An aspartate in a loop marks this site on tRNA pseudouridine synthase A from Acidobacteriota, an enzyme that converts uridine to pseudouridine in tRNA. The binder was a nanobody, numbered here sequentially along its chain, as is the target. All structures and effects on binding were estimates from structure prediction, and none was measured.

Target sequence: MTRPYFLRCAYVGSGFSGFQIQTTLRSVQGELWRALRAFDPDAPMPQGTGRTDAGVHARAQGVLVQLARDWDPYRLLAAFNAHLERDVRIMKAQAAPEAFFPRAHAVAKRYVYRIQEGPAEDPFLRPFRWHVHGAAPLDRAAMARAASALVGLHDFSTFRHHECAASSTVKRVHAVRLEGEGPSLDLVFEGNRFLMHMVRIMAGTLVEVGKGRIPAGEMPAILAARDRRRAGITAPPHGLCLEEVWYQARWGVGEPSPWPEEEGLS

Starting nanobody: QVQLVESGGGLVQAGGSLRLSCAASGSISSIYYTGWYRQAPGKERELVAAIFVIDGSTYYADSVKGRFTISRDNAKNTVYLQMNSLKPEDTAVYYCAAELQNGYDEYWGQGTQVTVSS

Computed backbone of the complex, before any changes:
């Protein structure tokens, strides 16, 4: 008899080999499980909503845990955090429905890829922003035009890691927005699901557009090519953060989704 | 590369039982979990049950809890869904899906029809 709880989990990814346990290397899921078992020894493995790559950050990874007893959510948050290192934290806890399964019930995610322009890398920004060198500023208008071509339901094979073996490469991207002032540029990606390295490859490709190395008008052809070699480099992981995950409203977990719950792949 | 082949579907009277099988082949050492999903006509696909490789933990939808049991036979690389006390509302195409440890790659079987008549 277990009692499910939904957790909002934040982490600085630089100390982790990613979210999911894969090896003996330090992972976010592994640290959450170790902390959980310090006060609930028989607890099953915590279930995340989605993977983040090694070095990628999160403000709002959604995590389901199963506990042997009832917990006040505030006390649960405090118990968890008492056993965690400072680079991972439970930011919110709530009771979850018995049949809630984060991976199946997620509707959409927001990623933000953070860039810093200029001749010198700012040491205060470097942990969380990719410093993009260049004699001239990135052409943000061109980047925005190229980004508009990525919105919609498409085959995103061009923007996947070559080792990606997903059975479907068709995904829905709801939005790609550019935000920021001065030397700071944020690329905001919202979509239903993302392929291996997809956001980082899209970010790297948009930077090539911003540098004038890829014409903005080429983005539709690049997408249609279904060929990774047409895309830019995979942007570094430290610029990427999982900012939000939205779930089907009937589960009562997390924040309300701004996007529709049903996605057709027909 | 992973291939999943479902079997065991069919027509059964309400209150009856069926056992679905999902045989996995290929690079199966990378599987993180296997799940059974179902989709009735005009309805959303829903997760019915899942089993995780690393700790053997299981999850069930409320509508099937106590009636369905998911299990794994490592020697045969096969995941089973034992469906007891079947109801007409269990009628659907049942799909086996496996997610890989990399967290991005997933594979689906072709689906097997289960029809429960009253």
């Amino acid at each position: 008899m277990t009692r499910p709880y939904f957790l909002r989990c934040a982490y600085v990814g630089s100390g982790f080999s990613g979210f999911q346990i894969q090896t003996t290397l330090r992972s976010v899921q592994g640290e959450l499980w170790r902390a959980l078992r310090a006060f609930d020894p028989d607890a099953p493995m915590p279930q995340g909503t989605g993977r983040t790559d090694a070095g990628v950050h999160a403000r709002a990874q959604g995590v389901l845990v199963q506990l042997a007893r009832d917990w006040d959510p505030y006390r649960l948050l405090a118990a968890f955090n008492a056993h965690l290192e400072r680079d991972v934290r439970i930011m919110k806890a709530q009771a979850a429905p018995e049949a809630f399964f984060p991976r199946a019930h997620a509707v959409a995610k927001r990623y933000v890829y953070r860039i810093q322009e200029g001749p010198a890398e700012d040491p205060f920004l470097r942990p969380f922003r990719w410093h993009v060198h260049g004699a001239a500023p990135l052409d943000r208008a061109a980047m925005a035009r190229a980004a508009s071509a990525l919105v919609g339901l498409h085959d995103f094979s061009t923007f996947r890691h070559h080792e990606c073996a997903a059975s479907s490469t068709v995904k829905r991207v709801h939005a790609v927005r550019l935000e920021g002032e001065g030397p700071s540029l944020d690329l905001v990606f919202e979509g239903n699901r993302f392929l291996m390295h997809m956001v980082r490859i899209m970010a790297g490709t948009l930077v090539e557009v911003g540098k004038g190395r890829i014409p903005a008008g080429e983005m539709p052809a690049i997408l249609a090519a279904r060929d990774r070699r047409r895309a830019g480099i995979t942007a570094p992981p430290h610029g990427l953060c999982l900012e939000e995950v939205w779930y089907q409203a009937r589960w009562g977990v997390g924040e309300p989704s701004p996007w529709p719950e049903e996605e057709g792949l027909s | 590369q992973v291939q999943l082949v479902e079997s065991g579907g069919g027509l059964v009277q309400a209150g009856g039982s069926l056992r679905l099988s999902c045989a996995a082949s290929g690079s199966i050492s990378s599987i993180y979990y296997t799940g059974w999903y179902r989709q009735a006509p005009g309805k959303e696909r829903e997760l019915v049950a899942a089993i995780f490789v690393i700790d053997g933990s299981t999850y069930y939808a409320d509508s099937v809890k106590g009636r369905f049991t998911i299990s794994r036979d490592n020697a045969k690389n096969t995941v089973y869904l034992q469906m007891n006390s079947l109801k007409p509302e269990d009628t659907a195409v049942y799909y086996c899906a496996a997610e890989l440890q990399n967290g991005y790659d997933e594979y689906w079987g072709q689906g097997t029809q289960v029809t429960v008549s009253s």

Each variant was compared with the parent sequence, the best design up to that point, which changed only when a variant surpassed it. Substitutions always refer to the binder.

## Variant 1: I54L and N102L

Ile54 in CDR2 lay against target Ile21 and Met45, and Asn102 in CDR3 against target Met196. Replacing both with leucine presumably made the binder superior to the starting sequence, and this variant became the parent.

Leu54 kept the same partners. Leu102 settled along target Gly48, Thr49, Gly50 and Arg103, while its backbone hydrogen-bonded to target Gln20 and Arg51. Glycines leave room for a nonpolar side chain to approach closely, which may explain the gain, although neither substitution was tested alone.

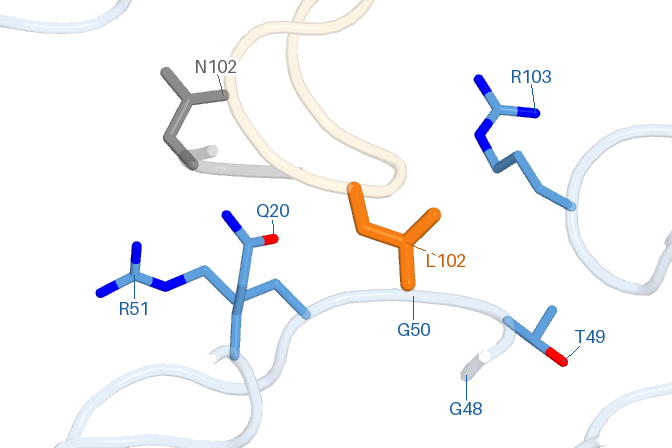
N102L beside target Gln20, Gly48 to Arg51 and Arg103, with the old side chain gray, the new one orange and the target blue. These views use one predicted model apiece and draw its polar contacts as dashes; some don't hold up in repeat predictions, and the text doesn't count them.

## Variant 2: Y32I and Y104S

Tyr32 in CDR1 touched target Gln20 and Met45 and hydrogen-bonded to Gln29 and Gln47. Tyr104 in CDR3 rested on target Arg51, Leu195 and Met196, with hydrogen bonds to Asp53 and the Arg51 backbone. Carrying Y32I and Y104S, the binder was predicted to interact far more weakly than the parent.

No reliable pose emerged. Each tyrosine had combined a broad ring with a well-placed hydroxyl, and either loss could have been responsible.

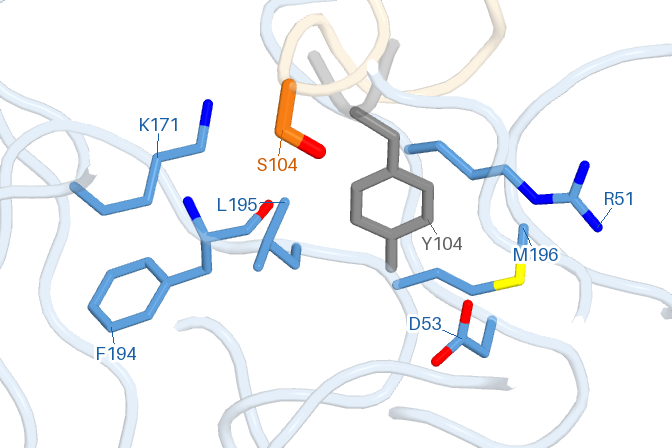
Y104S among target Arg51, Asp53, Leu195 and Met196.

## Variant 3: L102V

Leu102, lying along target Gly48 to Gly50, was shortened to valine. Predicted binding held steady, and leucine was retained.

Val102 only grazed target Gln22 and Arg51. However, binder Glu99 gained a salt bridge to Arg51 and the backbone of binder Leu100 gained a hydrogen bond to it, so rearrangement of CDR3 may have compensated.

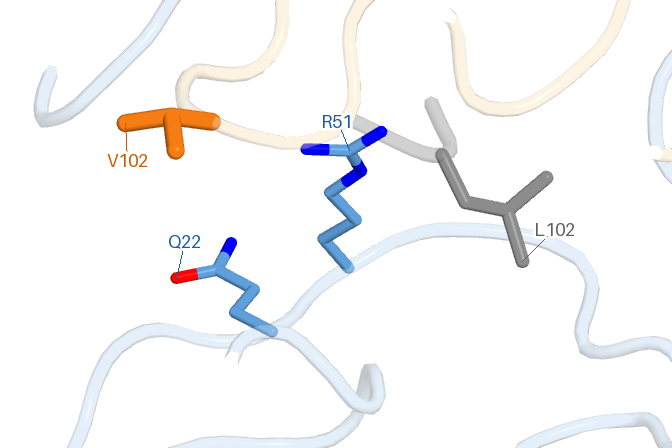
L102V near target Gln22 and Arg51.

## Variant 4: Y33L

Tyr33 in CDR1 rested against target Phe101. The computed effect of Y33L was strongly negative for binding.

The complex could not be modelled with confidence. Leucine is hydrophobic but lacks the flat face and reach that probably suited tyrosine to the target's aromatic ring.

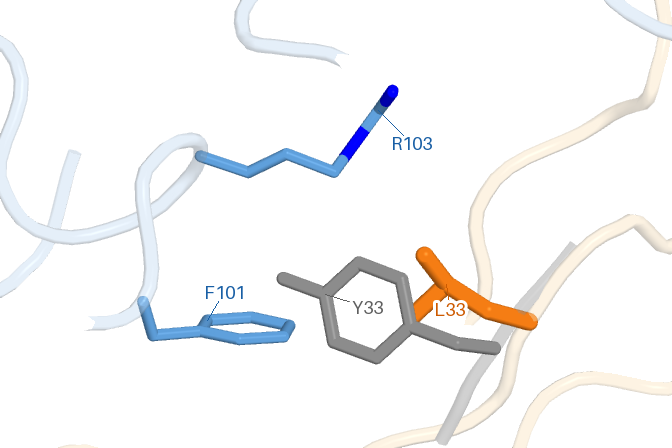
Y33L beside target Phe101 and Arg103.

## Variant 5: D105L

Asp105 in CDR3 touched target Ala165 and hydrogen-bonded to the Ala166 backbone. D105L likely made the nanobody a looser binder than the parent.

Leu105 instead met target Glu163 and Cys164, and binder Leu102 lost its contacts with target Gln20 and Gly48. A nonpolar side chain may have suited this loop edge poorly and shifted CDR3.

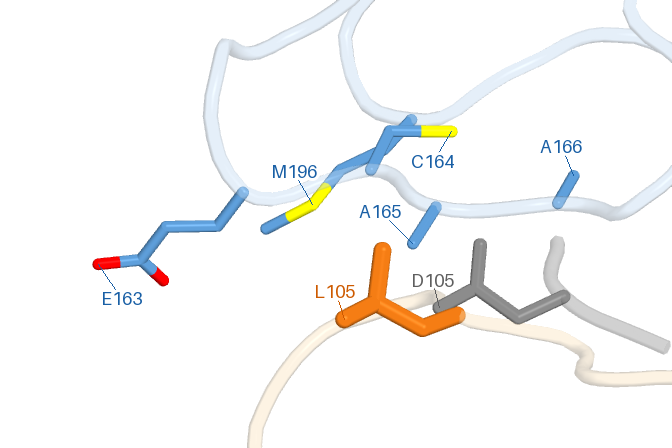
D105L beside target Glu163 to Ala166.

## Variant 6: Q101D and E106V

In CDR3, Gln101 hydrogen-bonded to target Arg51, while Glu106 formed salt bridges with target Arg103 and Arg193. Q101D and E106V together presumably left the binder far inferior to the parent.

The pose was uncertain. Removing a negative charge from between arginines was a plausible cause, but the aspartate's contribution could not be separated.

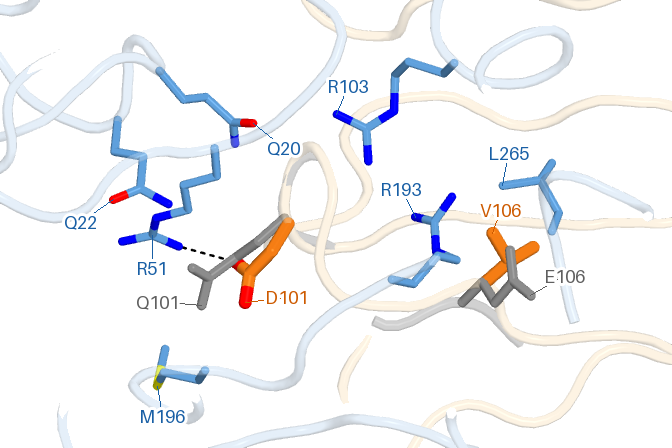
Q101D and E106V with target residues including Arg51, Arg103 and Arg193.

## Variant 7: G103S

Gly103 in CDR3 made only faint contact with target Arg103 and Phe194. Carrying G103S, the binder formed a modelled interaction that roughly matched the parent's, and glycine stayed.

The Ser103 backbone hydrogen-bonded to target Arg51, while binder Gln101 lost its own bond to that residue. The loop seemed to exchange contacts without net benefit.

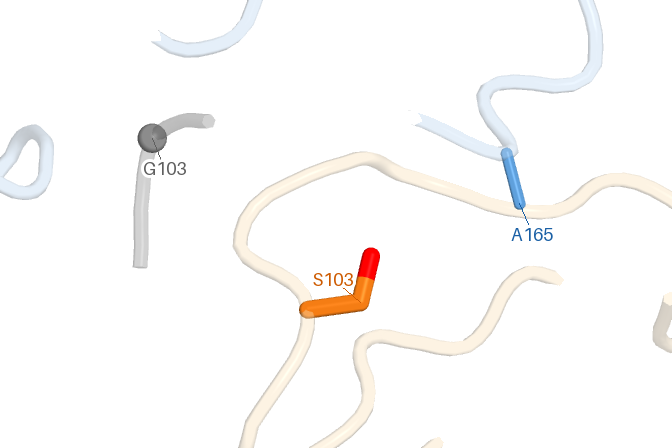
G103S shown with target Ala165.

## Variant 8: D105I

Asp105, beside target Ala165 and Ala166, was next replaced by isoleucine. Predicted binding weakened sharply.

No dependable pose was found. As with leucine, polarity was lost, and branching close to the backbone may have further constrained the loop.

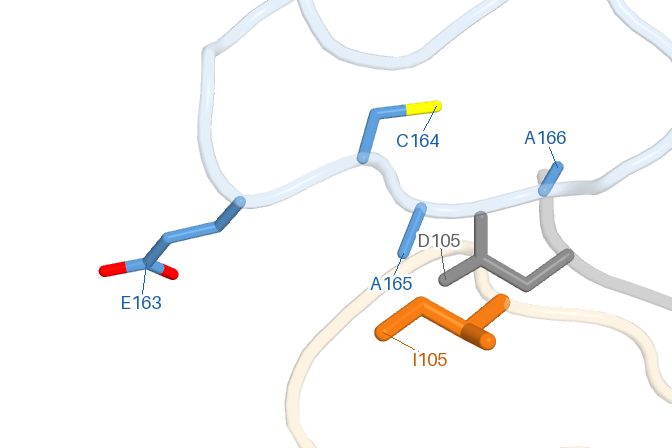
D105I beside target Glu163 to Ala166.

## Variant 9: Y59I

Tyr59 in CDR2 contacted target Ala99 and Phe101 and hydrogen-bonded to the Ala99 backbone. The computed effect of Y59I was strongly positive, and the substitution entered the parent sequence.

Ile59 kept the Phe101 contact without the hydrogen bond. Elsewhere, binder Gln101 reached target Met196 and Tyr104 packed against target Asp53, while binder Asp105 lost its bond to Ala166. A compact side chain perhaps let the nanobody seat better, though the contacts did not explain so large a gain.

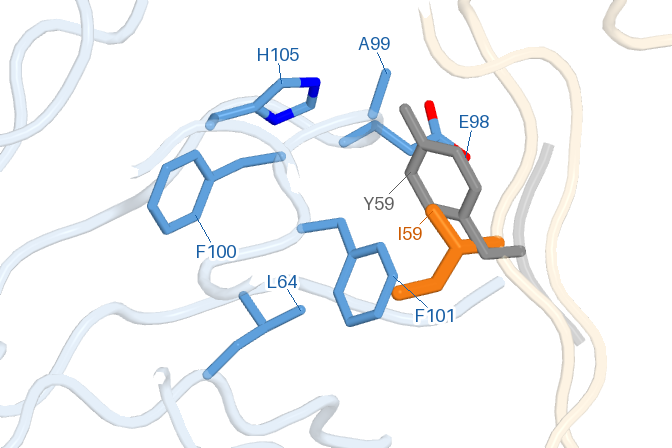
Y59I near target Leu64, Glu98 to Phe101 and His105.

## Variant 10: F52N

Phe52 in CDR2 lay against target Gln47 and Phe101. F52N likely made the nanobody a much looser binder.

Its position on the target became uncertain. A short polar amide probably could not cover the surface that the ring had buried.

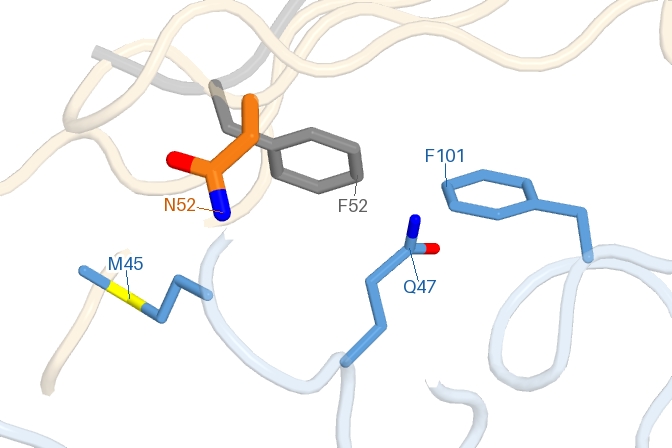
F52N near target Met45, Gln47 and Phe101.

## Variant 11: Y32F and L102M

Tyr32 hydrogen-bonded to target Gln29 and Gln47, and Leu102 lay along target Gly48 to Gly50. With Y32F and L102M, the binder was presumably far inferior to the parent.

No trustworthy pose resulted. Phenylalanine lacks the hydroxyl for those bonds, and position 102 had tolerated valine, which cast suspicion on Y32F. The longer methionine could nevertheless have been at fault.

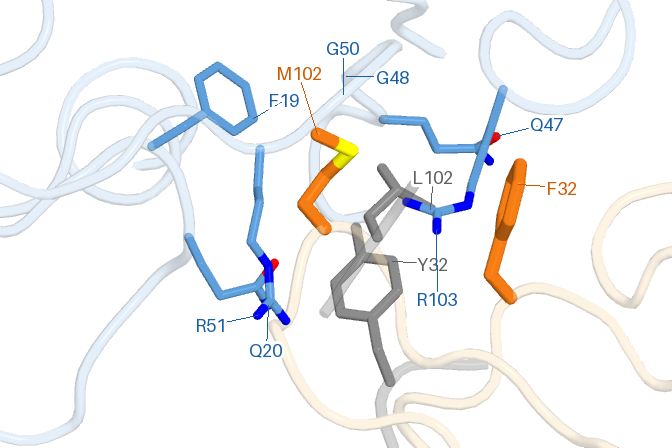
L102M and Y32F with target residues including Gln20, Gln47, Gly48 and Arg51.

## Variant 12: I59Y and Q101S

Ile59 touched target Phe101, and binder Gln101 lay against target Arg51 and Met196. Carrying I59Y and Q101S, the binder was expected to interact far more weakly than the parent.

Tyr59 still met Phe101, and the Ser101 backbone hydrogen-bonded to target Gln22 and Arg51, but binder Tyr32 lost its bond to target Gln47. Reversing Y59I probably accounted for much of the decline, leaving the serine's effect unresolved.

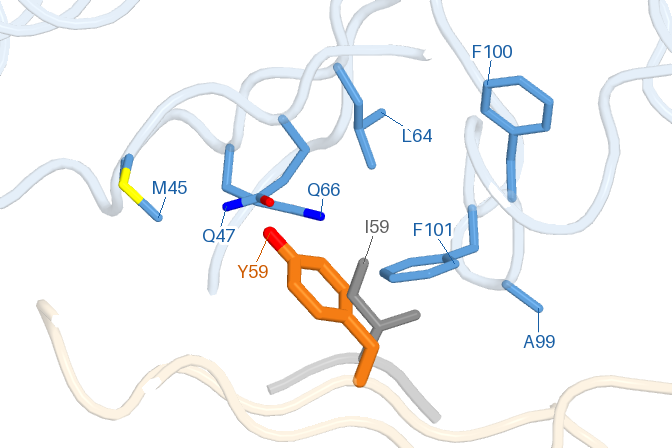
I59Y among target residues including Leu64, Ala99 and Phe101.

## Variant 13: Q101Y and E106R

Gln101 contacted target Arg51 and Met196, while Glu106 paired with target Arg103 and Arg193. With Q101Y and E106R, predicted binding weakened greatly.

The complex had no well-defined arrangement. Arg106 would face like charges and Tyr101 might crowd its neighbours, so either could have contributed.

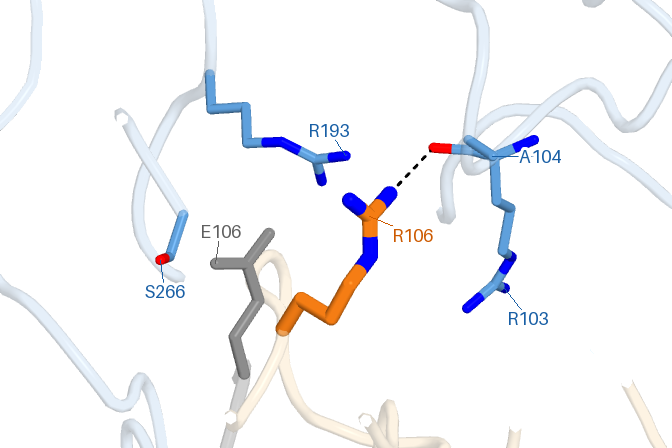
E106R near target Arg103, Ala104, Arg193 and Ser266.

## Variant 14: F52Q

Phe52, against target Gln47 and Phe101, was changed to glutamine. The computed effect was strongly negative.

Again no reliable pose emerged. A longer amide did no better than asparagine, suggesting that the position needed a nonpolar surface or the ring itself.

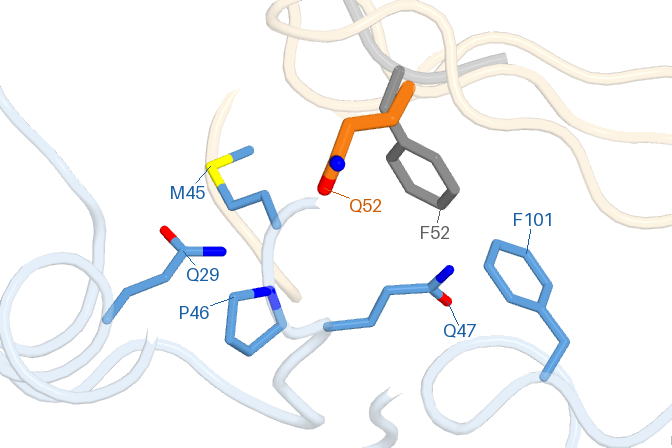
F52Q near target Gln29, Met45 to Gln47 and Phe101.

## Variant 15: Q101N

Gln101, resting on target Arg51 and Met196, was shortened to asparagine. Q101N likely made the nanobody a tighter binder, and it joined the parent sequence.

Asn101 kept both contacts and added hydrogen bonds to target Gln22 and Arg51. The shorter side chain apparently placed its amide at a better distance from these polar partners.

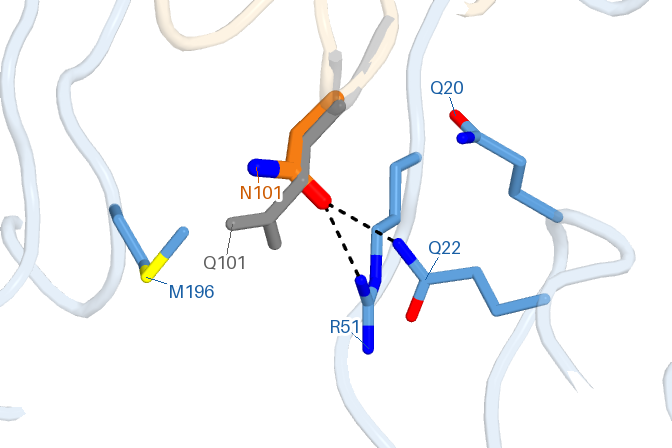
Q101N among target Gln20, Gln22, Arg51 and Met196.

## Variant 16: F52M and G103P

Phe52 contacted target Gln47 and Phe101, while Gly103 merely brushed target Gly50, Arg103 and Phe194. F52M and G103P together presumably made the binder far inferior to the parent.

The pose could not be established. Methionine removed the ring and proline restricted the CDR3 backbone, and their effects were inseparable.

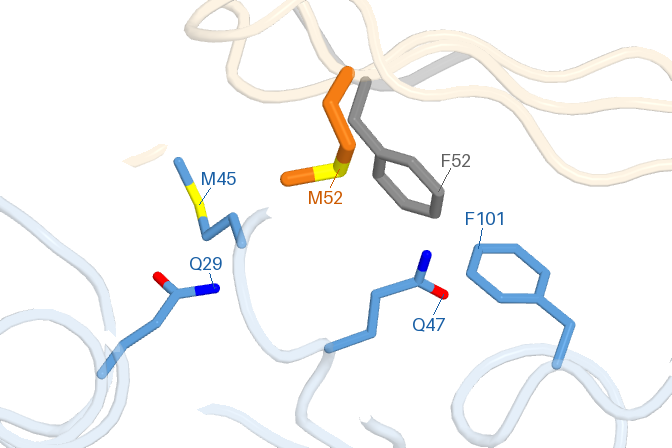
F52M near target Gln29, Met45, Gln47 and Phe101.

## The final design and the target's preferences

Variant 15 was the best overall, carrying I54L, Y59I, Q101N and N102L. It had a confidently modelled interface and was predicted to bind far better than the starting nanobody.

Final sequence: QVQLVESGGGLVQAGGSLRLSCAASGSISSIYYTGWYRQAPGKERELVAAIFVLDGSTIYADSVKGRFTISRDNAKNTVYLQMNSLKPEDTAVYYCAAELNLGYDEYWGQGTQVTVSS

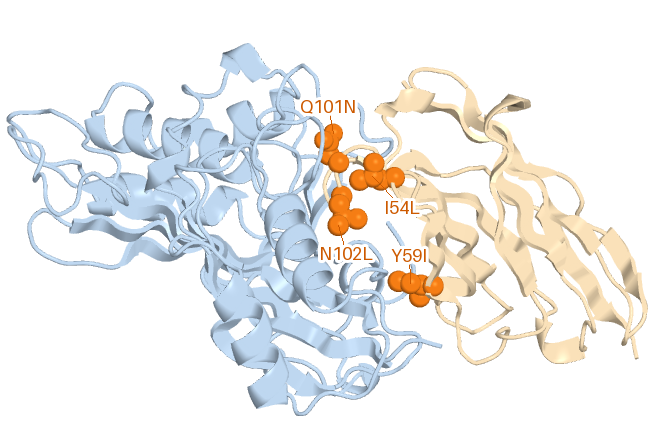
The final complex, with the target pale blue, the binder pale orange and side chains that differ from the start as orange spheres.

Around target Phe101, the predictions favored aromatic rings at binder positions 33 and 52 and a compact hydrophobic isoleucine at 59. Along the target loop from Gly48 to Arg51, they favored a short neutral amide at binder position 101 and accepted leucine or valine at 102, with glycine or serine at 103.

They also supported keeping binder Tyr32 against target Gln29 and Gln47, Tyr104 against target Asp53, and Glu106 between target Arg103 and Arg193, although these were altered only in paired substitutions. The clearest changes to avoid were polar amides at binder position 52, leucine at 33, a return to tyrosine at 59, and leucine or isoleucine in place of Asp105.